# Editing a minibinder against a phage terminase small subunit

The target is a P27 family phage terminase small subunit from Ligilactobacillus, possibly a single domain of it.

Target sequence: MAGRNMKLTRDPNARSEYKKNTERLDKFQKGMQELQKSPNKNFKGTKAAYIYKQLVTELREQGFVKQLDMHLVNVLAMQIDIYYQAYRDIVEHGIQDAIFKPITDPVTGEIIDEVFQGYKANPAVNTLNMATNQIKTISDKLGLTPTSRASMLANIKTDDDDEPSLGDLLNKGGAF

Starting binder: SAEEAEEVVELLMQAAGLMKEIVKNNQPKNEELRKKFKDAMDRFLDLAEAVDFESEEEIEEVLSAFDNLQSAFYELMSS

Computed backbone of the complex, before any changes:
């Protein structure tokens, strides 16, 4: 399906177009496995695996996610993990670093001075932007409305309670 | 549908690009795991480039190759 823009329904009294869309989805999913509750075993013990389990709980309740989407859910979990790692890096190290060249004493080898060379951007800034874009795009592909996405992402827990929730950051237009 | 599968694979290719950039920036030192990641990346990209989106079997090969790539990434970055 070209994105999750089509409207779906289980209401027998709903519009014919919506019921036809749901029937097409159900027929396409016939024989597909349900979204697995456990992530890929090689994720085991990572924060991505923890995030995946939280996502699966919300997505299975909606009932529109199929096994092809399982790979997107794995990517979504990975991108959320990457997002938080990049965010923490930026908080700890800033968005750029001053670069200095050390001056050493030619006799002792001791550093005696430094010369300012300019700034280098923190790579985590680009990483954060790319992860944010992927999170938004994959959420749309999974058929999440903005409200459902915010609710689902607000339930994602991190190790640090002081960090803004991902739902809050995405609703405010991203990490920065 | 074939259009949906194509969009999914495009998103997987973008995620692969990000993994490659992260590995480049972090310079992990385990040579065996770096080779494993590179081999998994090459296989994924080869399959994704050649995939027939009307073929469920070829799409599943791409998806499986991506799962292997993702696993190799986390193994490398955890080392």
């Amino acid at each position: 399906m070209a994105g999750r823009n089509m409207k779906l329904t289980r209401d027998p009294n709903a519009r014919s177009e919506y019921k036809k869309n749901t029937e097409r989805l159900d027929k396409f999913q016939k024989g597909m496995q349900e979204l697995q509750k456990s992530p890929n075993k090689n994720f085991k013990g990572t924060k991505a695996a923890y995030i995946y389990k939280q996502l699966v709980t919300e997505l299975r309740e909606q009932g529109f996610v199929k096994q092809l989407d399982m790979h997107l859910v794995n990517v979504l979990a990975m991108q959320i993990d990457i997002y938080y790692q990049a965010y923490r890096d930026i908080v700890e190290h800033g968005i750029q670093d001053a670069i200095f060249k050390p001056i050493t004493d030619p006799v002792t080898g001791e550093i005696i001075d430094e010369v300012f060379q300019g700034y280098k951007a923190n790579p985590a800034v680009n990483t954060l932007n790319m992860a944010t874009n992927q999170i938004k795009t994959i959420s749309d592909k999974l058929g999440l409305t903005p409200t459902s996405r915010a609710s689902m992402l607000a339930n994602i827990k991190t190790d640090d309670d002081d960090e803004p929730s991902l739902g809050d950051l995405l609703n405010k237009g991203g990490a920065f | 549908s074939a259009e949906e599968a194509e969009e999914v694979v495009e998103l997987l290719m973008q995620a692969a690009g990000l993994m490659k950039e992260i590995v480049k920036n972090n310079q992990p030192k385990n040579e065996e795991l770096r080779k494993k990641f590179k081999d998994a990346m090459d296989r994924f990209l080869d399959l994704a480039e050649a995939v027939d989106f009307e073929s469920e079997e070829e799409i599943e090969e791409v998806l499986s190759a991506f799962d292997n790539l993702q696993s190799a990434f986390y193994e490398l970055m955890s080392s």

Every structure and outcome here comes from computation, and nothing has been measured experimentally.

## Candidate 1: S1T and L18T

The binder's Ser1 sits in a loop with no lasting target contact, while Leu18, in helix 1, rests against the target's Ile82, Thr127, Met130 and Ala131. Following these edits, the binder is predicted to bind more weakly than its parent, the starting design.

No reliable placement emerges. Threonine is probably too short and polar for this largely hydrophobic patch, though S1T may contribute.

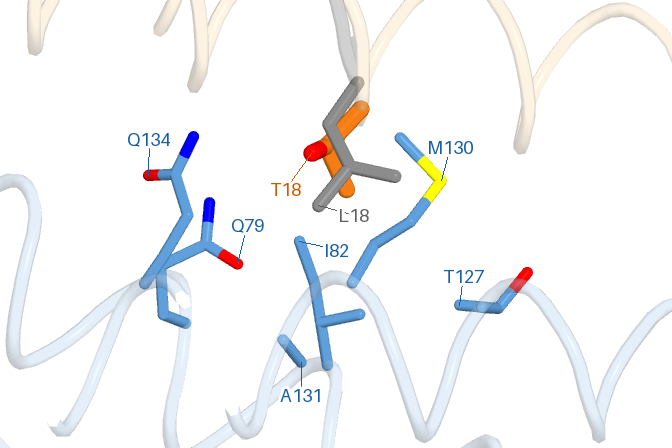
L18T beside target Ile82, Thr127, Met130 and Ala131, with the old side chain gray, the new one orange and target residues blue. The close-ups each come from a single predicted structure, whose polar contacts are dashed; the text follows the consensus of the predictions, so the two can differ.

## Candidate 2: L12S and E56K

Leu12, in helix 1, only grazes the target's Val75, and Glu56, in helix 3, makes no regular contact. Predicted affinity improves over the parent, so both edits carry forward.

Ser12 hydrogen-bonds to the target's His71, while the binder's Asp67 loses its bond to that residue. Val8 and Phe66 now also touch His71, and Leu11 reaches target Ile138. A small polar side chain may let the surfaces settle together, but Lys56, although still without steady contact, could also matter.

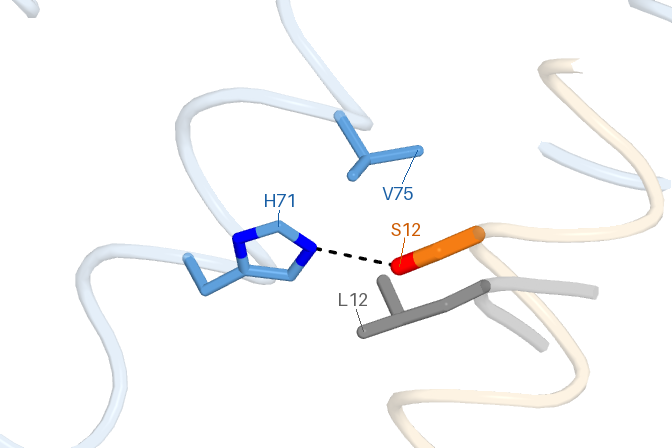
L12S with target His71 and Val75.

## Candidate 3: E4Q and F66V

Glu4, in helix 1, touches the target's Met1 and hydrogen-bonds to the backbone of Met1 and Ala2. Phe66, in helix 3, covers target His71 and Val75. According to the prediction, these edits make the binder far worse at holding the target.

The binding mode becomes uncertain. Valine likely leaves a gap where the ring lay, although the lost charge at position 4 is not tested separately.

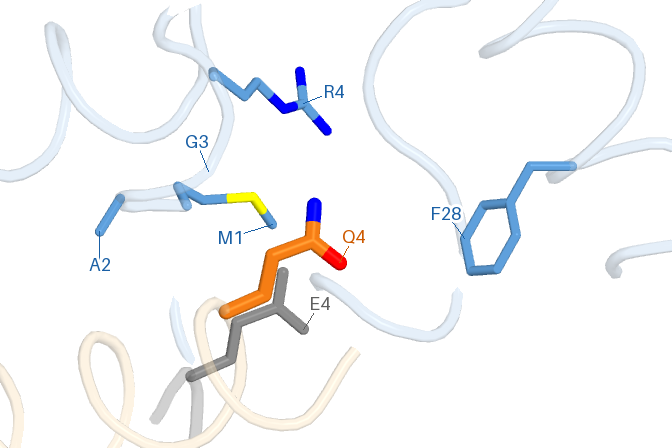
E4Q near target Met1, Ala2, Gly3 and Arg4.

## Candidate 4: E21Y

Glu21, in helix 1, hydrogen-bonds to the target's Asn126 in the starting design but has no steady partner in the current parent. Modelled binding improves after E21Y, and this candidate becomes the parent.

Tyr21 lies against target Asn126 and Thr127 and forms hydrogen bonds with Asn126 and the Pro123 backbone. Tyrosine seems to suit this fairly polar surface by offering both a broad ring and a hydroxyl.

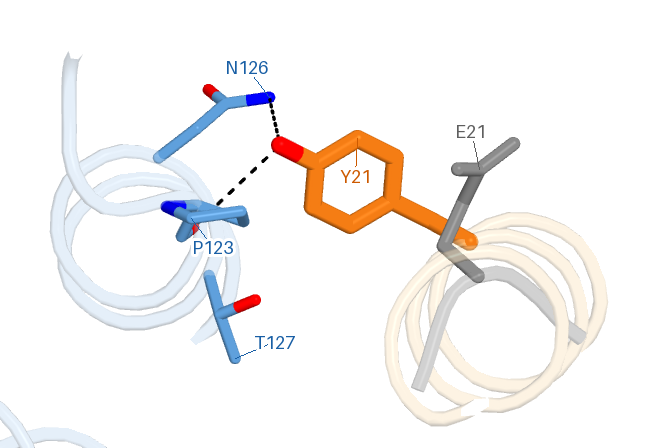
E21Y with target Pro123, Asn126 and Thr127.

## Candidate 5: E7D and L63N

Glu7, in helix 1, forms a salt bridge with the target's Lys141, and Leu63, in helix 3, leans on target His71. The calculations indicate that these edits strongly disfavor complex formation.

Asp7 keeps the salt bridge and Asn63 still meets His71, so the contacts do not explain the decline. Both new residues favor helices less than those they replace, which is one possible cause.

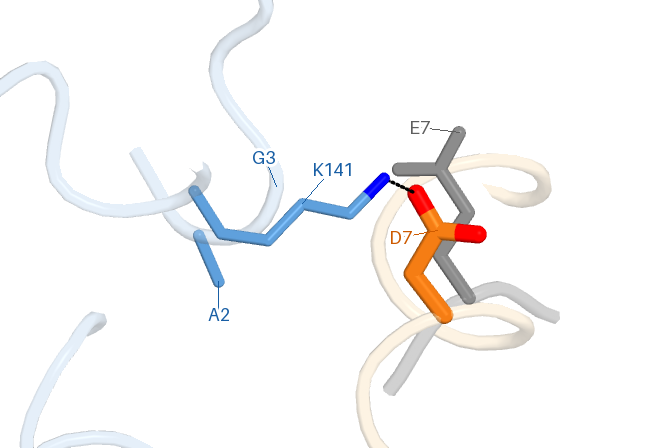
E7D with target Ala2, Gly3 and Lys141.

## Candidate 6: V8N and S12R

In helix 1, Val8 sits against the target's His71 and Leu72, and Ser12 hydrogen-bonds to His71. The binder bearing these edits is expected to engage the target far less tightly than the parent does.

The prediction finds no convincing arrangement. Asparagine would put a polar amide against Leu72, and arginine may crowd His71. Either could be responsible.

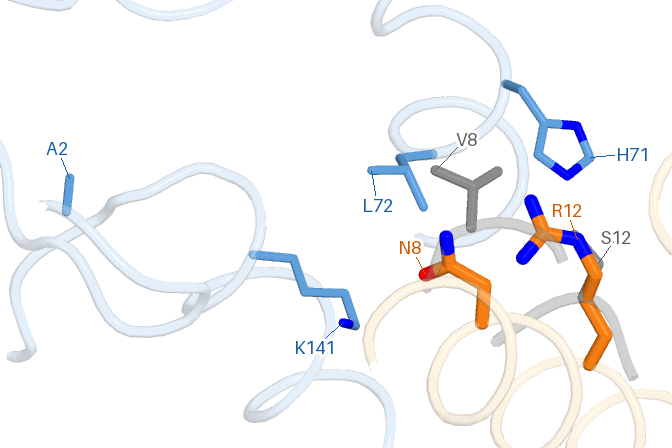
V8N and S12R near target His71 and Leu72.

## Candidate 7: S71L

The binder's Ser71, in helix 3, touches Asn42 of the target. Following S71L, the binder is predicted to bind about as strongly as before, and the parent is kept.

Leu71 meets the same residue and nothing more. Extra hydrophobic bulk apparently gains little beside a polar neighbor.

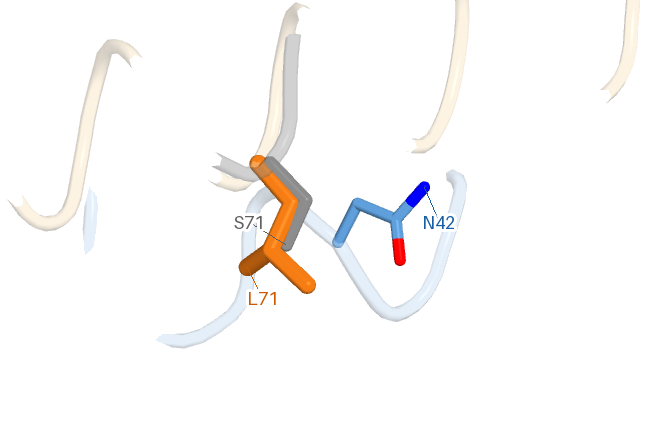
S71L beside target Asn42.

## Candidate 8: E4A and I22F

In the current parent, Glu4 touches only Ala2 of the target. Ile22, further along helix 1, contacts target Ile82 and Thr127. Computed affinity rises above the parent's, and both edits are retained.

Ala4 has no steady contact, while Phe22 spans target Ile82 and Gln85. Nearby contacts shift: among other changes, Leu11 gains target Leu72 and Tyr21 loses its bond to the Pro123 backbone. The larger ring plausibly covers this patch better, but the gain belongs to the pair of edits.

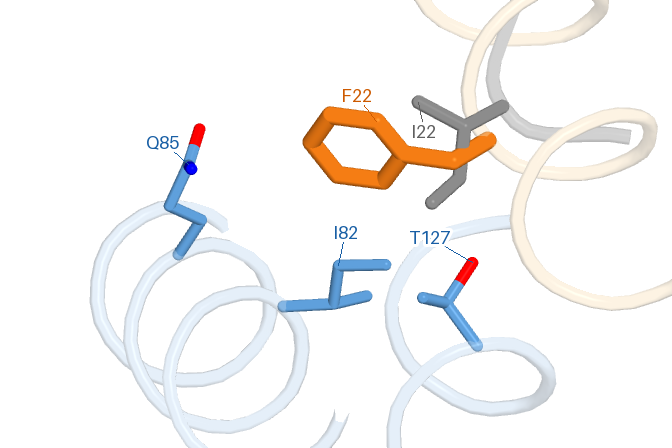
I22F with target Ile82, Gln85 and Thr127.

## Candidate 9: F73I

Phe73, in helix 3, also rests on the target's Ile82. According to the prediction, F73I leaves the binder much less able to hold the target.

No dependable complex is obtained. Hydrophobicity alone seems insufficient here, and the ring's reach or its support of the binder's own helices may be needed.

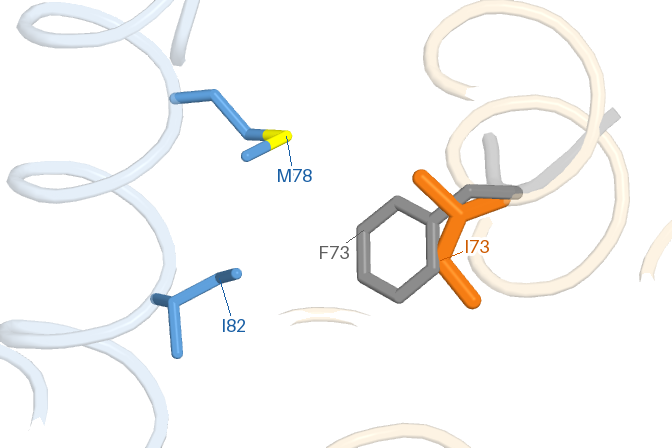
F73I overlaid on the parent's pose, with target Met78 and Ile82.

## Candidate 10: A15V

Ala15, in helix 1, lightly brushes the target's Val75, Met78, Gln79 and Gln134. Modelled binding deteriorates sharply after A15V.

The binder no longer has a well-defined position. Faint contacts can look like spare room, but this alanine is probably so enclosed that two more methyl groups push the surfaces apart.

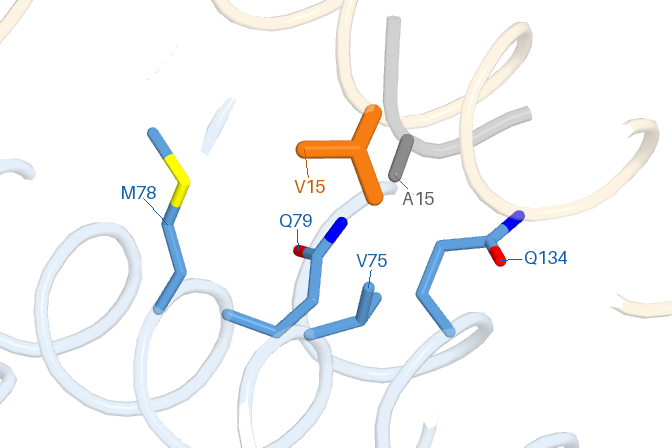
A15V among target Val75, Met78, Gln79 and Gln134.

## Candidate 11: L18M and Y21F

Leu18 now contacts the target's Gln79, Ile82, Met130, Ala131 and Gln134. Tyr21 hydrogen-bonds to target Asn126 and lies along Asn126, Thr127 and Met130. The calculations indicate that these edits heavily disfavor the complex.

Met18 keeps all of leucine's partners except Gln134. Phe21 retains only its packing against Asn126, and Glu7 and Leu11 pack less against target Lys141. The missing hydroxyl may loosen helix 1, though methionine's flexibility could contribute too.

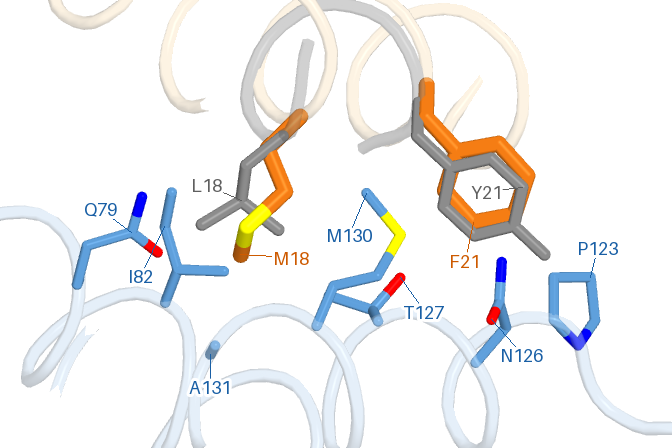
L18M and Y21F with target Ile82, Asn126, Thr127 and Met130.

## Candidate 12: Q14H and Q70V

Gln14, in helix 1, contacts the target's Gln134, with a hydrogen bond involving backbone. Gln70, in helix 3, lies against target Phe43 and Met78. With these edits, the binder is expected to engage the target much less tightly than the parent does.

His14 hardly reaches Gln134, and Leu18 loses target Gln79 and Gln134 while regaining Thr127. Val70 keeps both partners. This points toward position 14, without clearing valine, which suits helices less well than glutamine.

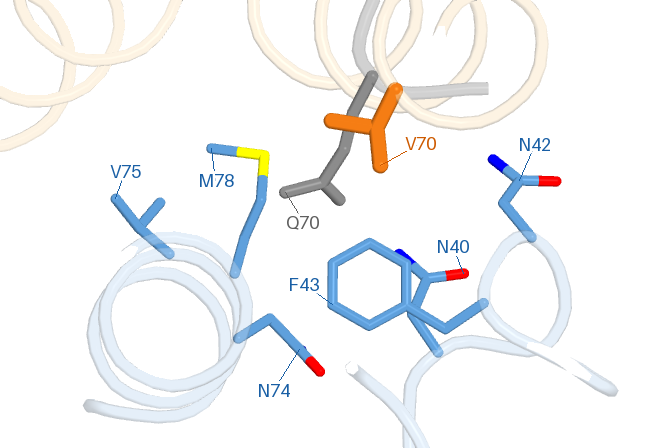
Q70V near target Phe43, Asn74, Val75 and Met78.

## Candidate 13: F73N

This edit returns to Phe73, the helix 3 ring that meets the target's Ile82. Following F73N, predicted binding is far weaker.

The binder's placement is again unresolved. Since polar asparagine and nonpolar isoleucine both fare badly, the size and shape of phenylalanine are probably what count.

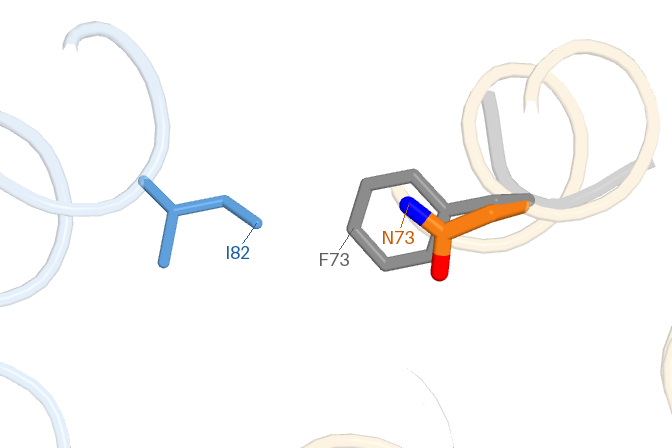
F73N overlaid on the parent's pose, beside target Ile82.

## Candidate 14: Y74N

Tyr74, in helix 3, nestles among the target's Phe43, Thr46, Ala48 and Met78 and hydrogen-bonds to Asp81. Predicted affinity falls far below the parent's.

Of those partners, Asn74 keeps only Thr46, and helix 1 loses some packing against target Gln134 and Lys141. Asparagine appears too short either to fill the site or to reach Asp81.

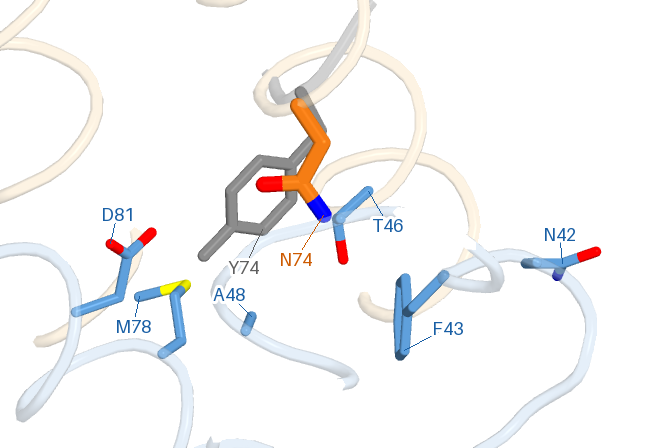
Y74N with target Phe43, Thr46, Ala48, Met78 and Asp81.

## Candidate 15: F22D

The binder's Phe22 covers Ile82 and Gln85 of the target. According to the prediction, F22D makes the binder far poorer at holding on.

No trustworthy pose results. Isoleucine and phenylalanine both offer Ile82 a nonpolar surface, whereas aspartate brings a charge that is likely costly to bury.

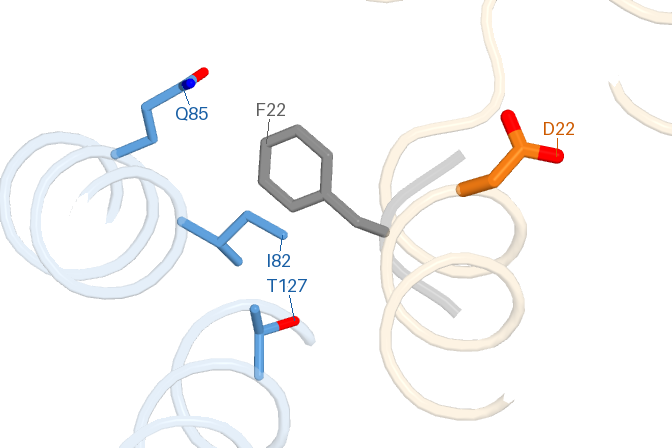
F22D overlaid on the parent's pose, with target Ile82, Gln85 and Thr127.

## Candidate 16: Q70H and S71R

In helix 3, Gln70 contacts the target's Phe43 and Met78, and Ser71 touches Asn42. Computed binding worsens greatly after these edits.

The model cannot place the binder with confidence. Position 71 tolerates leucine, so added size alone is a doubtful explanation. Arginine's length and charge, or a poor fit of histidine at 70, could be the cause.

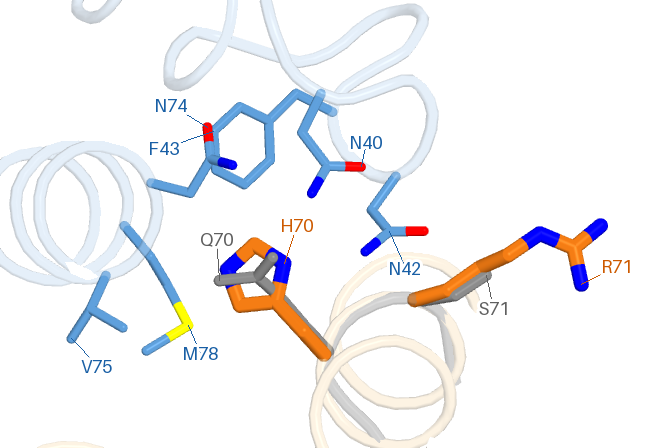
Q70H and S71R overlaid on the parent's pose, near target Asn42, Phe43 and Met78.

## Candidate 17: A15R

Ala15 makes only light contact with the target's Val75, Met78, Gln79 and Gln134. The calculations indicate that A15R works strongly against complex formation.

As with valine, no credible binding mode appears. Two very different larger residues give the same outcome, suggesting a lack of space.

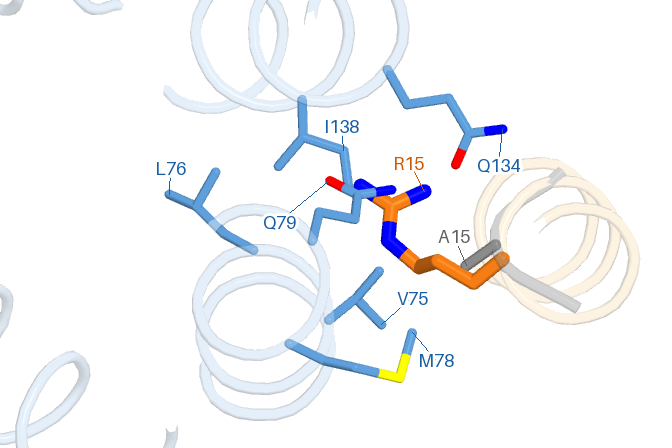
A15R overlaid on the parent's pose, among target Val75, Met78, Gln79 and Gln134.

## The resulting design

The best design overall is candidate 8, carrying E4A, L12S, E21Y, I22F and E56K. Its interface is modelled with confidence, and it is predicted to bind far better than the starting design.

Final binder: SAEAAEEVVELSMQAAGLMKYFVKNNQPKNEELRKKFKDAMDRFLDLAEAVDFESKEEIEEVLSAFDNLQSAFYELMSS

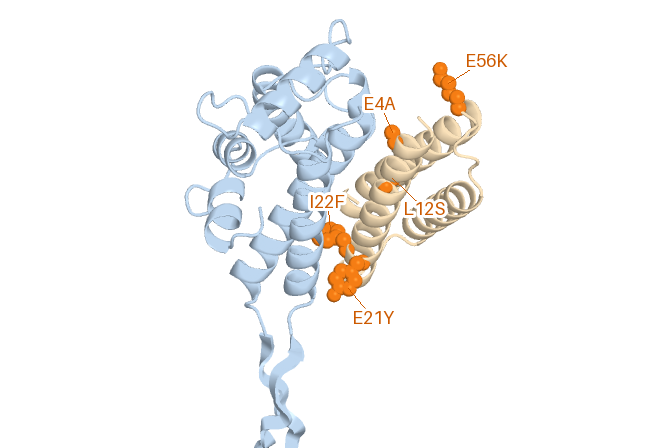
The final complex, with the target pale blue, the binder pale orange and side chains that differ from the start as orange spheres.

## What this target wants

The predictions favor an interface built from binder helices 1 and 3, with aromatic residues at key sites. Single edits give the clearest evidence: Tyr21 by the target's Asn126, Phe73 against Ile82, and Tyr74 between Phe43, Met78 and Asp81. Both tyrosines combine ring packing with hydrogen bonding. Position 22 favors a nonpolar side chain over target Ile82, with phenylalanine in the best design, and position 15 favors staying as small as alanine.

Paired edits give less certain support to Val8, Ser12, Leu63 and Phe66 around the target's His71, to Leu18 by Met130, and to Glu7, Gln14 and Gln70 opposite Lys141, Gln134 and Phe43, respectively. Leu11 and Met19 add hydrophobic contacts but remain untested. Position 71 accepts serine or leucine.

The predictions argue against enlarging position 15, putting aspartate at 22 and trading the interface rings for smaller side chains. Even conservative edits that preserve the visible contacts can lower predicted affinity.